The target is the type III secretion protein YscO from Vibrio.

Target sequence: MDWKILEDIKRKRKDTAAKEMKERLSAYQKSEQDVSEQEAIHTQLLSSLQQISQSPFSENVPLSKEALNNWQQQVAAAKNKVNESANTIVKLKKTSQEHFSQWESAQSCYQSAHKKYEKCVEIRKEDDKHQFQLELLEADKQLDEFLPKQGKNNI

Starting minibinder: SKTIEEADAIFDAAAAAYTDILDAMDSGKLSEKEMEDGYRGLLELNGIMKQAMADYIQAAEEESQ

Co-folded model of the target and the binder:
């Protein structure tokens, strides 16, 4: 078994899993940023609705029919924006949960691939040591054959 | 303690009553006393609509928490 070839295969699998884990982490982080950004927009939309709700009223003067109708339309549009933003946040949080789960799976896959790679490195190192010892024994054998001991015939 | 739906219903009802009073006052058929009562009613409905919007916003903030 050529242990260097197997080690190279396992190293490539580990590196591929590491790349996937990094990509999934980036996707999760982007999804968390998207949630945070939409939550800031939502706060702005609530503040705008609050301002619209206060701006047409005077303590002493009733609104005209036209002013009331315009105000009702402004309020309805602002309420719709708040509701749409709330629905968007729910969807973004769900997407973020999905990305988090994908990242956890990729992290587990990397840990498994890394352990398999490390085992192959250990086996290849032990095989290298064994082959080196066999080379030393063969070198000693060739030296003995080239320069045989005088006592080799006495035993 | 009002839900968004309850606040909407109160707002819409107050706005409809406001419009009805305005139409009556524009008809030319109200006495001076009735016109004064109408103006006072419009101011009270303004307060009701303002409170309904405050209730709506509070309920919407609680749902986002």
């Amino acid at each position: 078994m050529d242990w260097k070839i197997l080690e190279d295969i396992k190293r490539k699998r580990k590196d591929t899993a590491a790349k996937e884990m990094k990509e999934r982490l980036s996707a999760y982080q982007k999804s968390e940023q998207d949630v945070s950004e939409q939550e800031a927009i939502h706060t702005q939309l609530l503040s705008s609705l609050q301002q619209i709700s206060q701006s047409p009223f005077s303590e002493n003067v009733p609104l005209s029919k036209e002013a009331l109708n315009n105000w009702q339309q402004q309020v309805a549009a602002a309420k719709n924006k708040v509701n749409e933003s709330a629905n968007t946040i729910v969807k973004l949080k769900k997407t973020s949960q999905e990305h988090f789960s994908q990242w956890e799976s990729a992290q587990s896959c990397y840990q498994s691939a890394h352990k398999k790679y490390e085992k192959c490195v250990e086996i290849r190192k032990e095989d290298d040591k064994h082959q080196f010892q066999l080379e030393l024994l063969e070198a000693d054998k060739q030296l003995d054959e080239f320069l045989p001991k005088q006592g080799k015939n006495n035993i | 303690s009002k839900t968004i739906e309850e606040a909407d219903a109160i707002f819409d009802a107050a706005a409809a009553a406001y419009t009805d009073i305005l139409d009556a006052m524009d008809s030319g058929k109200l006495s001076e006393k009735e016109m004064e009562d109408g103006y006072r009613g419009l101011l009270e409905l303004n307060g009701i609509m303002k409170q309904a919007m405050a209730d709506y916003i509070q309920a919407a903030e609680e749902e986002s928490q």

All structures and binding changes described here are computed predictions, not measurements.

What does F11H do in the binder's first helix, where Phe11 rests against the target's Trp71 and Gln72?

Result: The swap is predicted to be tolerated, with no real gain. Histidine keeps both contacts and adds a hydrogen bond to Gln72, which apparently counts for little. The starting design remains the parent, the best design so far and the basis for the next step.

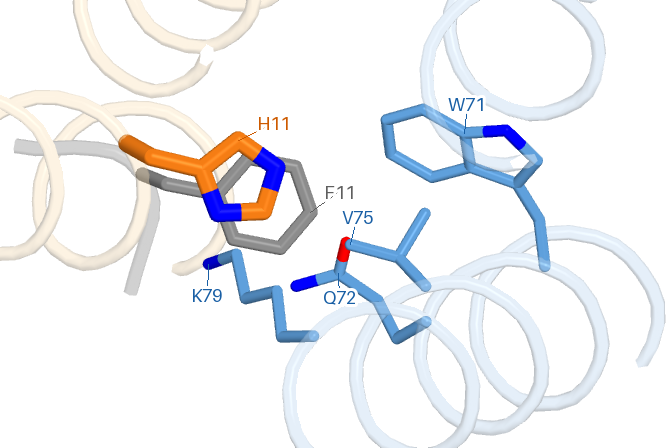
F11H beside target Trp71, Gln72, Val75 and Lys79, with the old side chain gray, the new one orange and the target's residues blue. Dashes in these pictures mark polar contacts in a single prediction; a bond that most other predictions lack is treated as absent in the text.

In the binder's second helix, Lys50 lies against target Phe57. How does an aromatic ring fare there, with K50F?

Result: The modelled interaction stays about the same, and the parent stands. Phe50 touches target Gln54 as well as Phe57, but binder Tyr18 loses its packing against target Leu63, and binder Met49 parts from Phe57. The gains and losses may cancel.

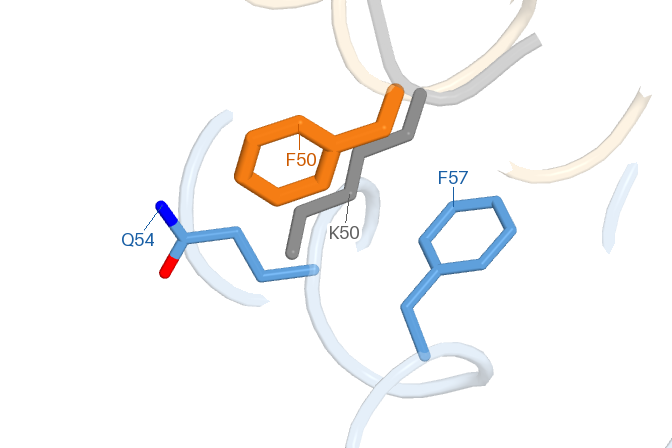
K50F with target Gln54 and Phe57.

Binder Asn46 also touches target Phe57. What happens when N46Q lengthens its side chain by one carbon?

Result: This is predicted to improve binding, and the variant becomes the parent. Gln46 keeps Phe57, reaches target Pro62 and hydrogen-bonds to the backbone of Leu63 in the same loop. Nearby, binder Tyr39 gains a hydrogen bond to the backbone of target Asn60, and binder Leu43 meets target Asn60 and Val61, although binder Met49 loses Phe57. The extra reach probably lets the amide engage the loop's backbone and helps the loop settle against the helix.

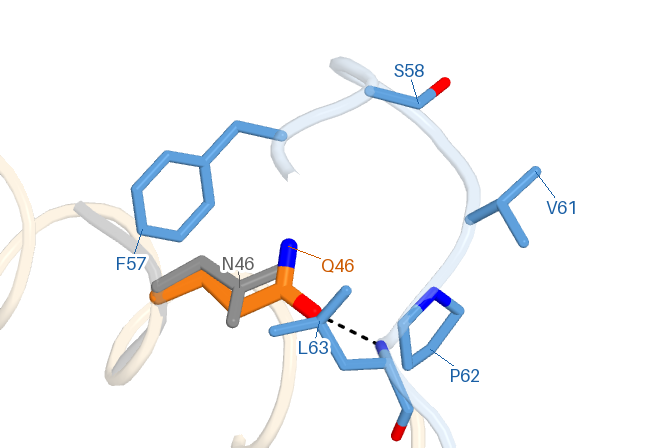
N46Q alongside target Phe57, Ser58, Val61, Pro62 and Leu63.

What if Q46W puts a large ring system in place of that glutamine, with its contacts to target Phe57, Pro62 and Leu63?

Result: The variant is expected to be a much weaker binder, so Gln46 stays. Tryptophan touches target Pro56, Phe57, Leu63 and Trp71, but the backbone hydrogen bond is gone. Binder Leu43 also loses target Val61, and binder Met49 loses target Leu68 and Trp71. The bulky ring seems to make its contacts at its neighbors' expense.

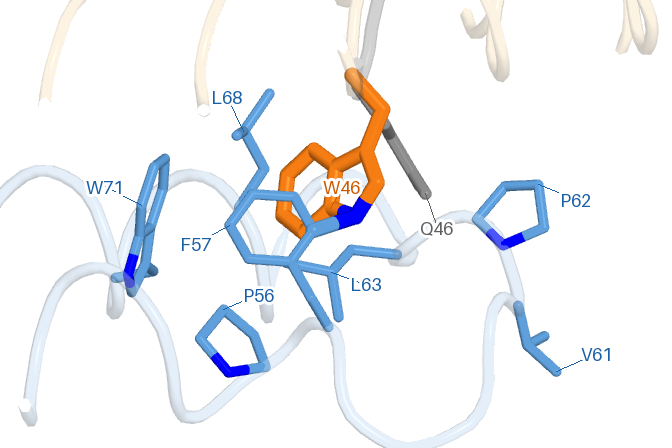
Q46W among target Pro56, Phe57, Pro62, Leu63 and Trp71.

Near the binder's C-terminus, Glu61 only grazes target Leu46. Does reversing its charge with E61K matter?

Result: The swap is computed to be neutral and is not kept. Lys61 brushes target Leu46 and Gln50, probably too lightly for either charge to count.

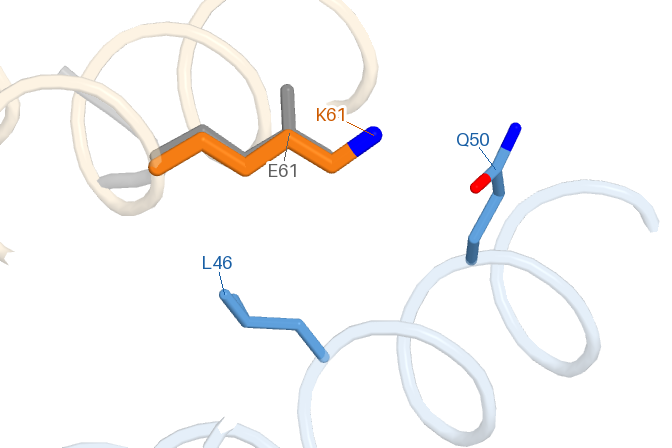
E61K near target Leu46 and Gln50.

Binder Leu22 leans on target Lys65. How does the more flexible side chain of L22M compare?

Result: Predicted binding is essentially unchanged, and the parent keeps leucine. Met22 retains Lys65 and adds target Ser64. Either hydrophobic residue can plausibly cover the lysine's hydrocarbon stem.

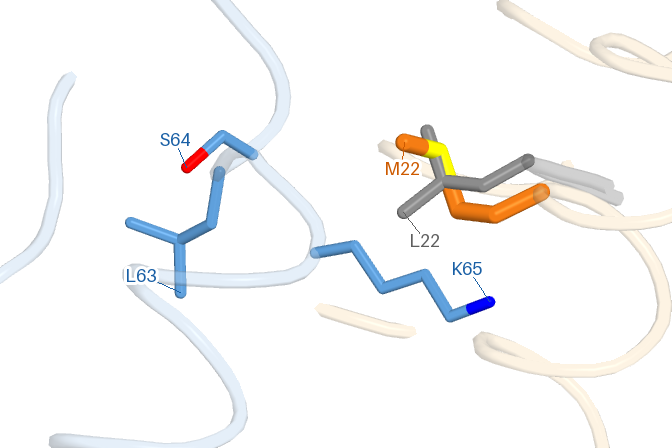
L22M with target Leu63, Ser64 and Lys65.

Next door, binder Asp23 forms a salt bridge with the same target Lys65. What follows from D23K?

Result: The modelled interaction gets weaker, and the swap is dropped. Lys23 makes no lasting contact with the target. The likely cost is the lost salt bridge, perhaps compounded by bringing two positive charges near each other.

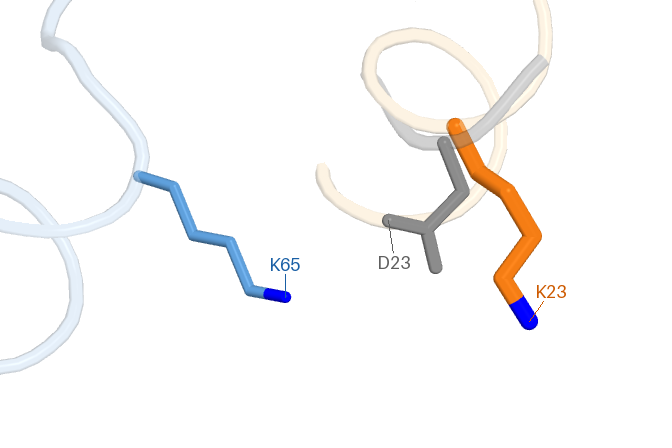
D23K and target Lys65.

Binder Gln46 touches target Phe57 and Pro62 and bonds to the Leu63 backbone. How does Q46R, a longer and charged hydrogen-bond donor, perform there?

Result: It is predicted to impair binding severely, leaving the parent as it is. Arg46 keeps Phe57 and bonds to the backbone of target Val61, but gives up Pro62 and Leu63, while binder Leu43 loses Val61. A hydrogen bond to the loop is evidently not enough by itself. Of the residues tried here, glutamine seems to have the length and neutral polar tip that fit best.

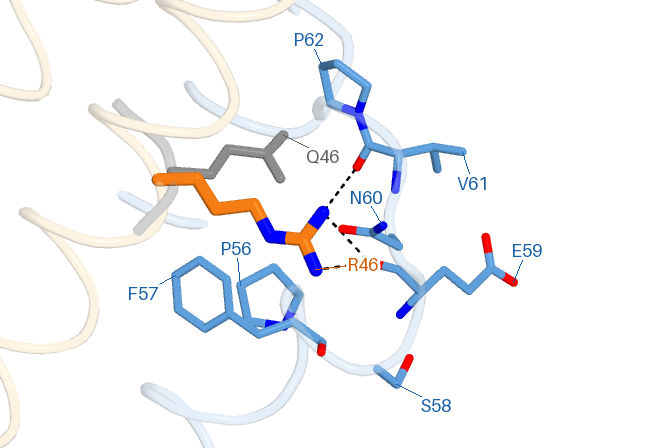
Q46R with the target stretch from Pro56 to Pro62.

The parent still has Phe11 against target Trp71 and Gln72. What does F11T, which trades the ring for a small polar group, do?

Result: The swap is computed to be favorable, and Thr11 joins Gln46 in the new parent. Threonine touches only Trp71, and the new contacts appear elsewhere. Binder Gln46 adds a hydrogen bond to the backbone of target Val61, binder Met49 regains target Phe57, and the backbone of binder Lys50 bonds to target Gln54. Binder Tyr39 loses its bond to target Asn60. Since histidine made no difference in the earlier parent, polarity alone is an unlikely explanation. Removing the ring may let the helices seat differently.

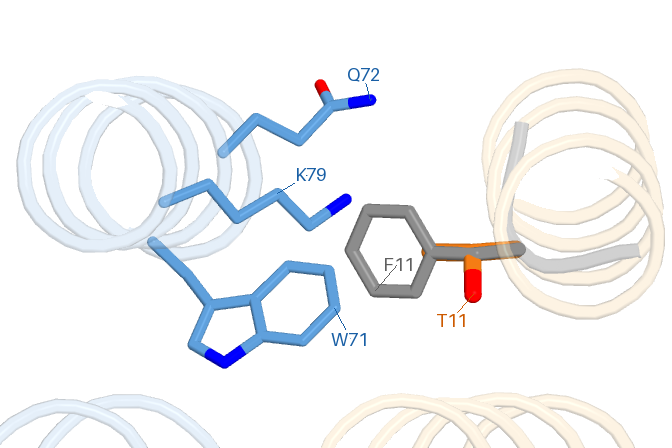
F11T beside target Trp71, Gln72 and Lys79.

In this parent, binder Glu61 still only skims target Leu46. What does E61K do in the new setting?

Result: Once again the modelled interaction holds level, and Glu61 is retained. The lysine makes only glancing contact with target Leu46 and Gln50, as suits a position at the rim of the interface.

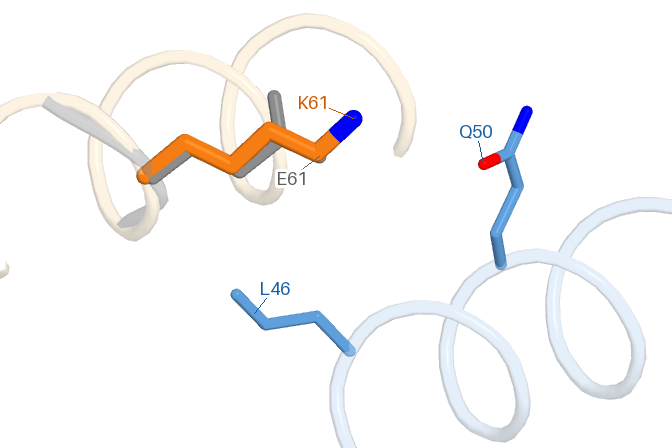
E61K with target Leu46 and Gln50.

Binder Met53 sits among target Leu49, Ser53, Trp71, Val75 and Lys79. How does this site take a tyrosine, with M53Y?

Result: The swap is predicted to be highly damaging and is discarded. Tyr53 loses Leu49 while keeping the other partners. Binder Thr11 comes away from Trp71, and binder Gln46 loses its bond to target Val61. A restored bond from binder Tyr39 to target Asn60 and closer contact between binder Glu61 and target Leu46 do not compensate. Flexible methionine probably molds to this surface in a way that a broad, rigid ring cannot.

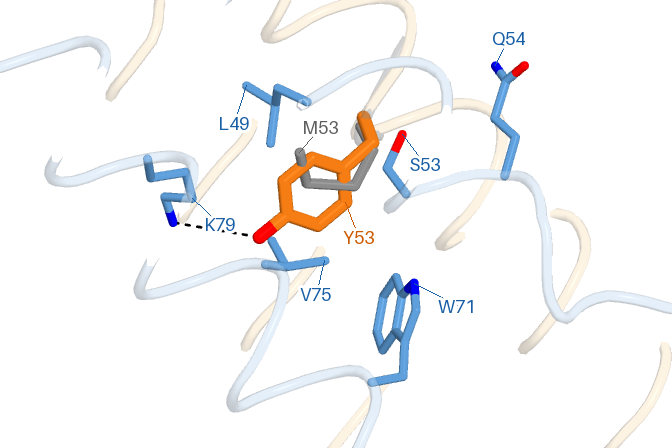
M53Y amid target Leu49, Ser53, Trp71, Val75 and Lys79.

One turn along, binder Ile57 contacts target Leu49 and Gln50. What comes of removing a carbon with I57V?

Result: The variant is expected to bind about as well as the parent, which stays. Valine reaches both residues, so the extra carbon appears dispensable.

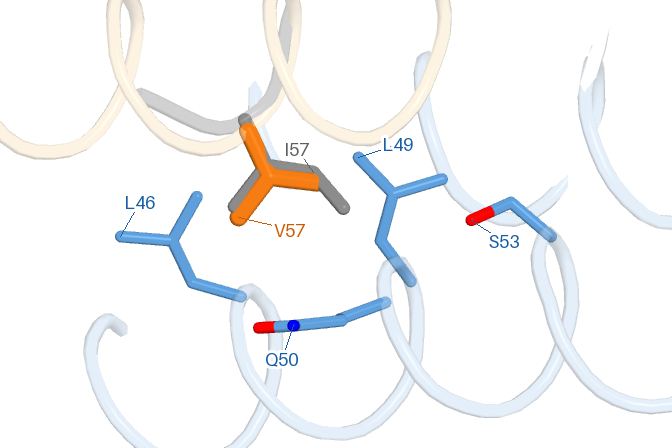
I57V with target Leu46, Leu49, Gln50 and Ser53.

Binder Tyr39 lies against target Pro62. What is the effect of Y39V, which removes its ring?

Result: The change is predicted to be tolerated, but is not carried forward. Val39 still touches Pro62, and binder Gln46 shifts a backbone hydrogen bond from target Val61 to Ser58. A small hydrophobic group seems sufficient beside this proline.

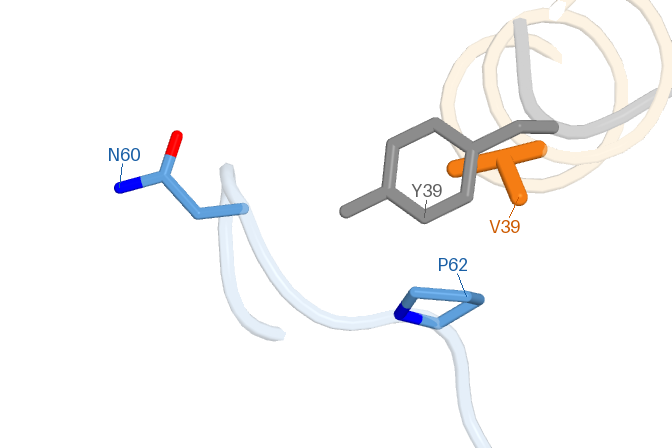
Y39V next to target Asn60 and Pro62.

And Y39F, which takes only the hydroxyl from that same tyrosine against target Pro62?

Result: This too is computed to be neutral, and Tyr39 remains. Phenylalanine holds the Pro62 contact, and binder Gln46 again switches from target Val61 to Ser58. The two steps suggest that neither hydroxyl nor ring is essential.

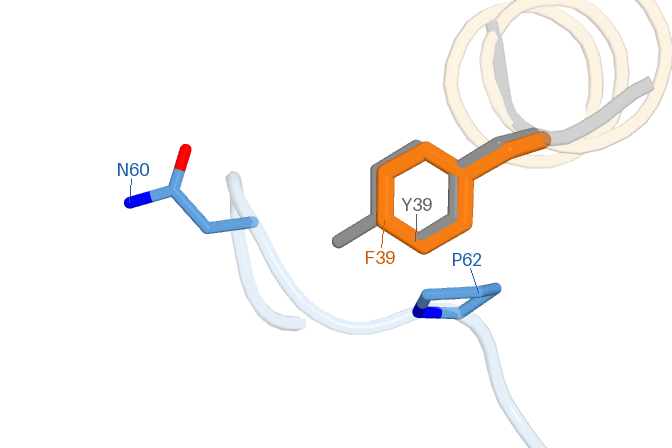
Y39F next to target Asn60 and Pro62.

Binder Lys33, early in the second helix, has no consistent partner on the target. What does the charge reversal K33E bring?

Result: Predicted binding hardly moves, so the parent is unchanged. Glu33 finds no partner either. Elsewhere, binder Tyr18 regains its packing with target Leu63, binder Tyr39 bonds to the backbone of target Asn60, and binder Gln46 trades target Val61 for Ser58. That a remote swap shuffles these contacts suggests the loop has several similarly good arrangements.

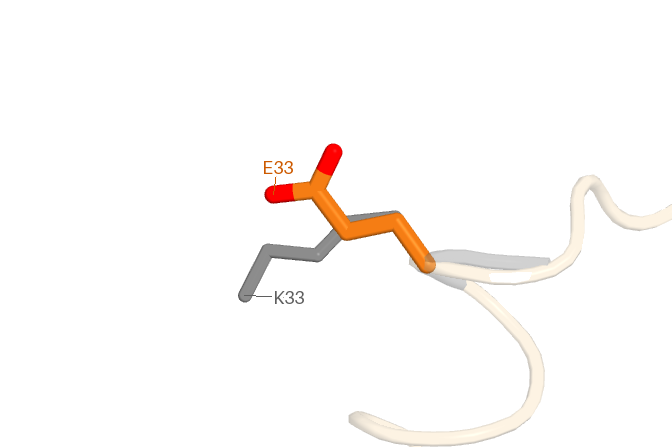
K33E, with no target residue close enough to be drawn.

Binder Leu43 nestles against target Asn60, Val61 and Pro62. Does moving its branch point with L43I make a difference?

Result: The modelled interaction is about as strong as before, and Leu43 stays. Isoleucine keeps the same partners, although binder Gln46 slips off Pro62. Either shape appears to suit this part of the loop.

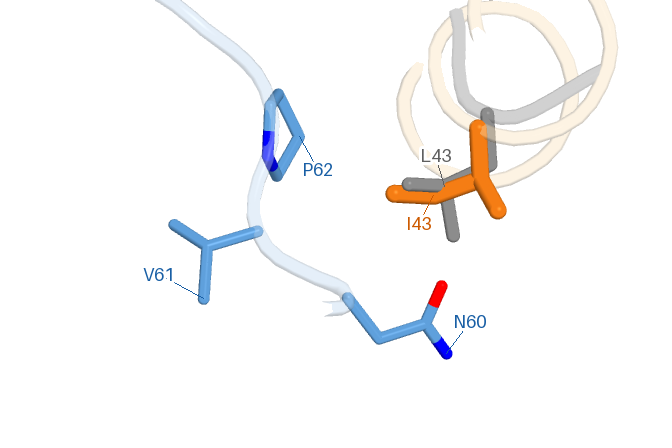
L43I with target Asn60, Val61 and Pro62.

The best design overall carries N46Q and F11T. It is expected to be a much stronger binder than the starting design, and its interface is predicted with confidence.

Final sequence: SKTIEEADAITDAAAAAYTDILDAMDSGKLSEKEMEDGYRGLLELQGIMKQAMADYIQAAEEESQ

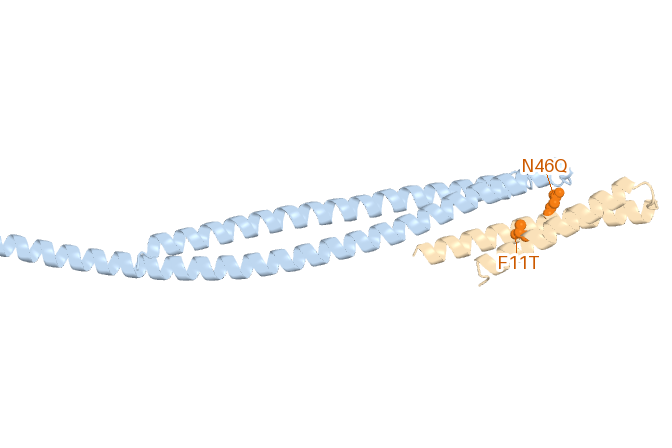
The whole final complex, with the target pale blue, the binder pale orange and the changed side chains, Thr11 and Gln46, as orange spheres.

So what does YscO want from a binder? At the target's loop, the predictions favor glutamine at binder position 46, where it touches Phe57 and Pro62 and bonds to the backbone of Val61 and Leu63. The shorter asparagine does less well. Binder Tyr39, Leu42 and Leu43 surround target Pro62, with some freedom of hydrophobic shape at 39 and 43.

Against the target's helices, the predictions favor flexible methionine at binder position 53, small threonine at 11 beside target Trp71, and an acidic residue at 23 facing target Lys65. Other contacts appear in the model but go untested: binder Asp8 pairs with target Lys79, binder Tyr18 bonds to the backbone of target Leu63, and binder Met49 and Tyr56 add hydrophobic packing. The swaps tried at binder positions 22, 33, 50, 57 and 61 make little predicted difference.

The changes to avoid, by these predictions, are tryptophan or arginine at binder position 46, a bulky ring such as tyrosine at 53, and a positive charge in place of Asp23.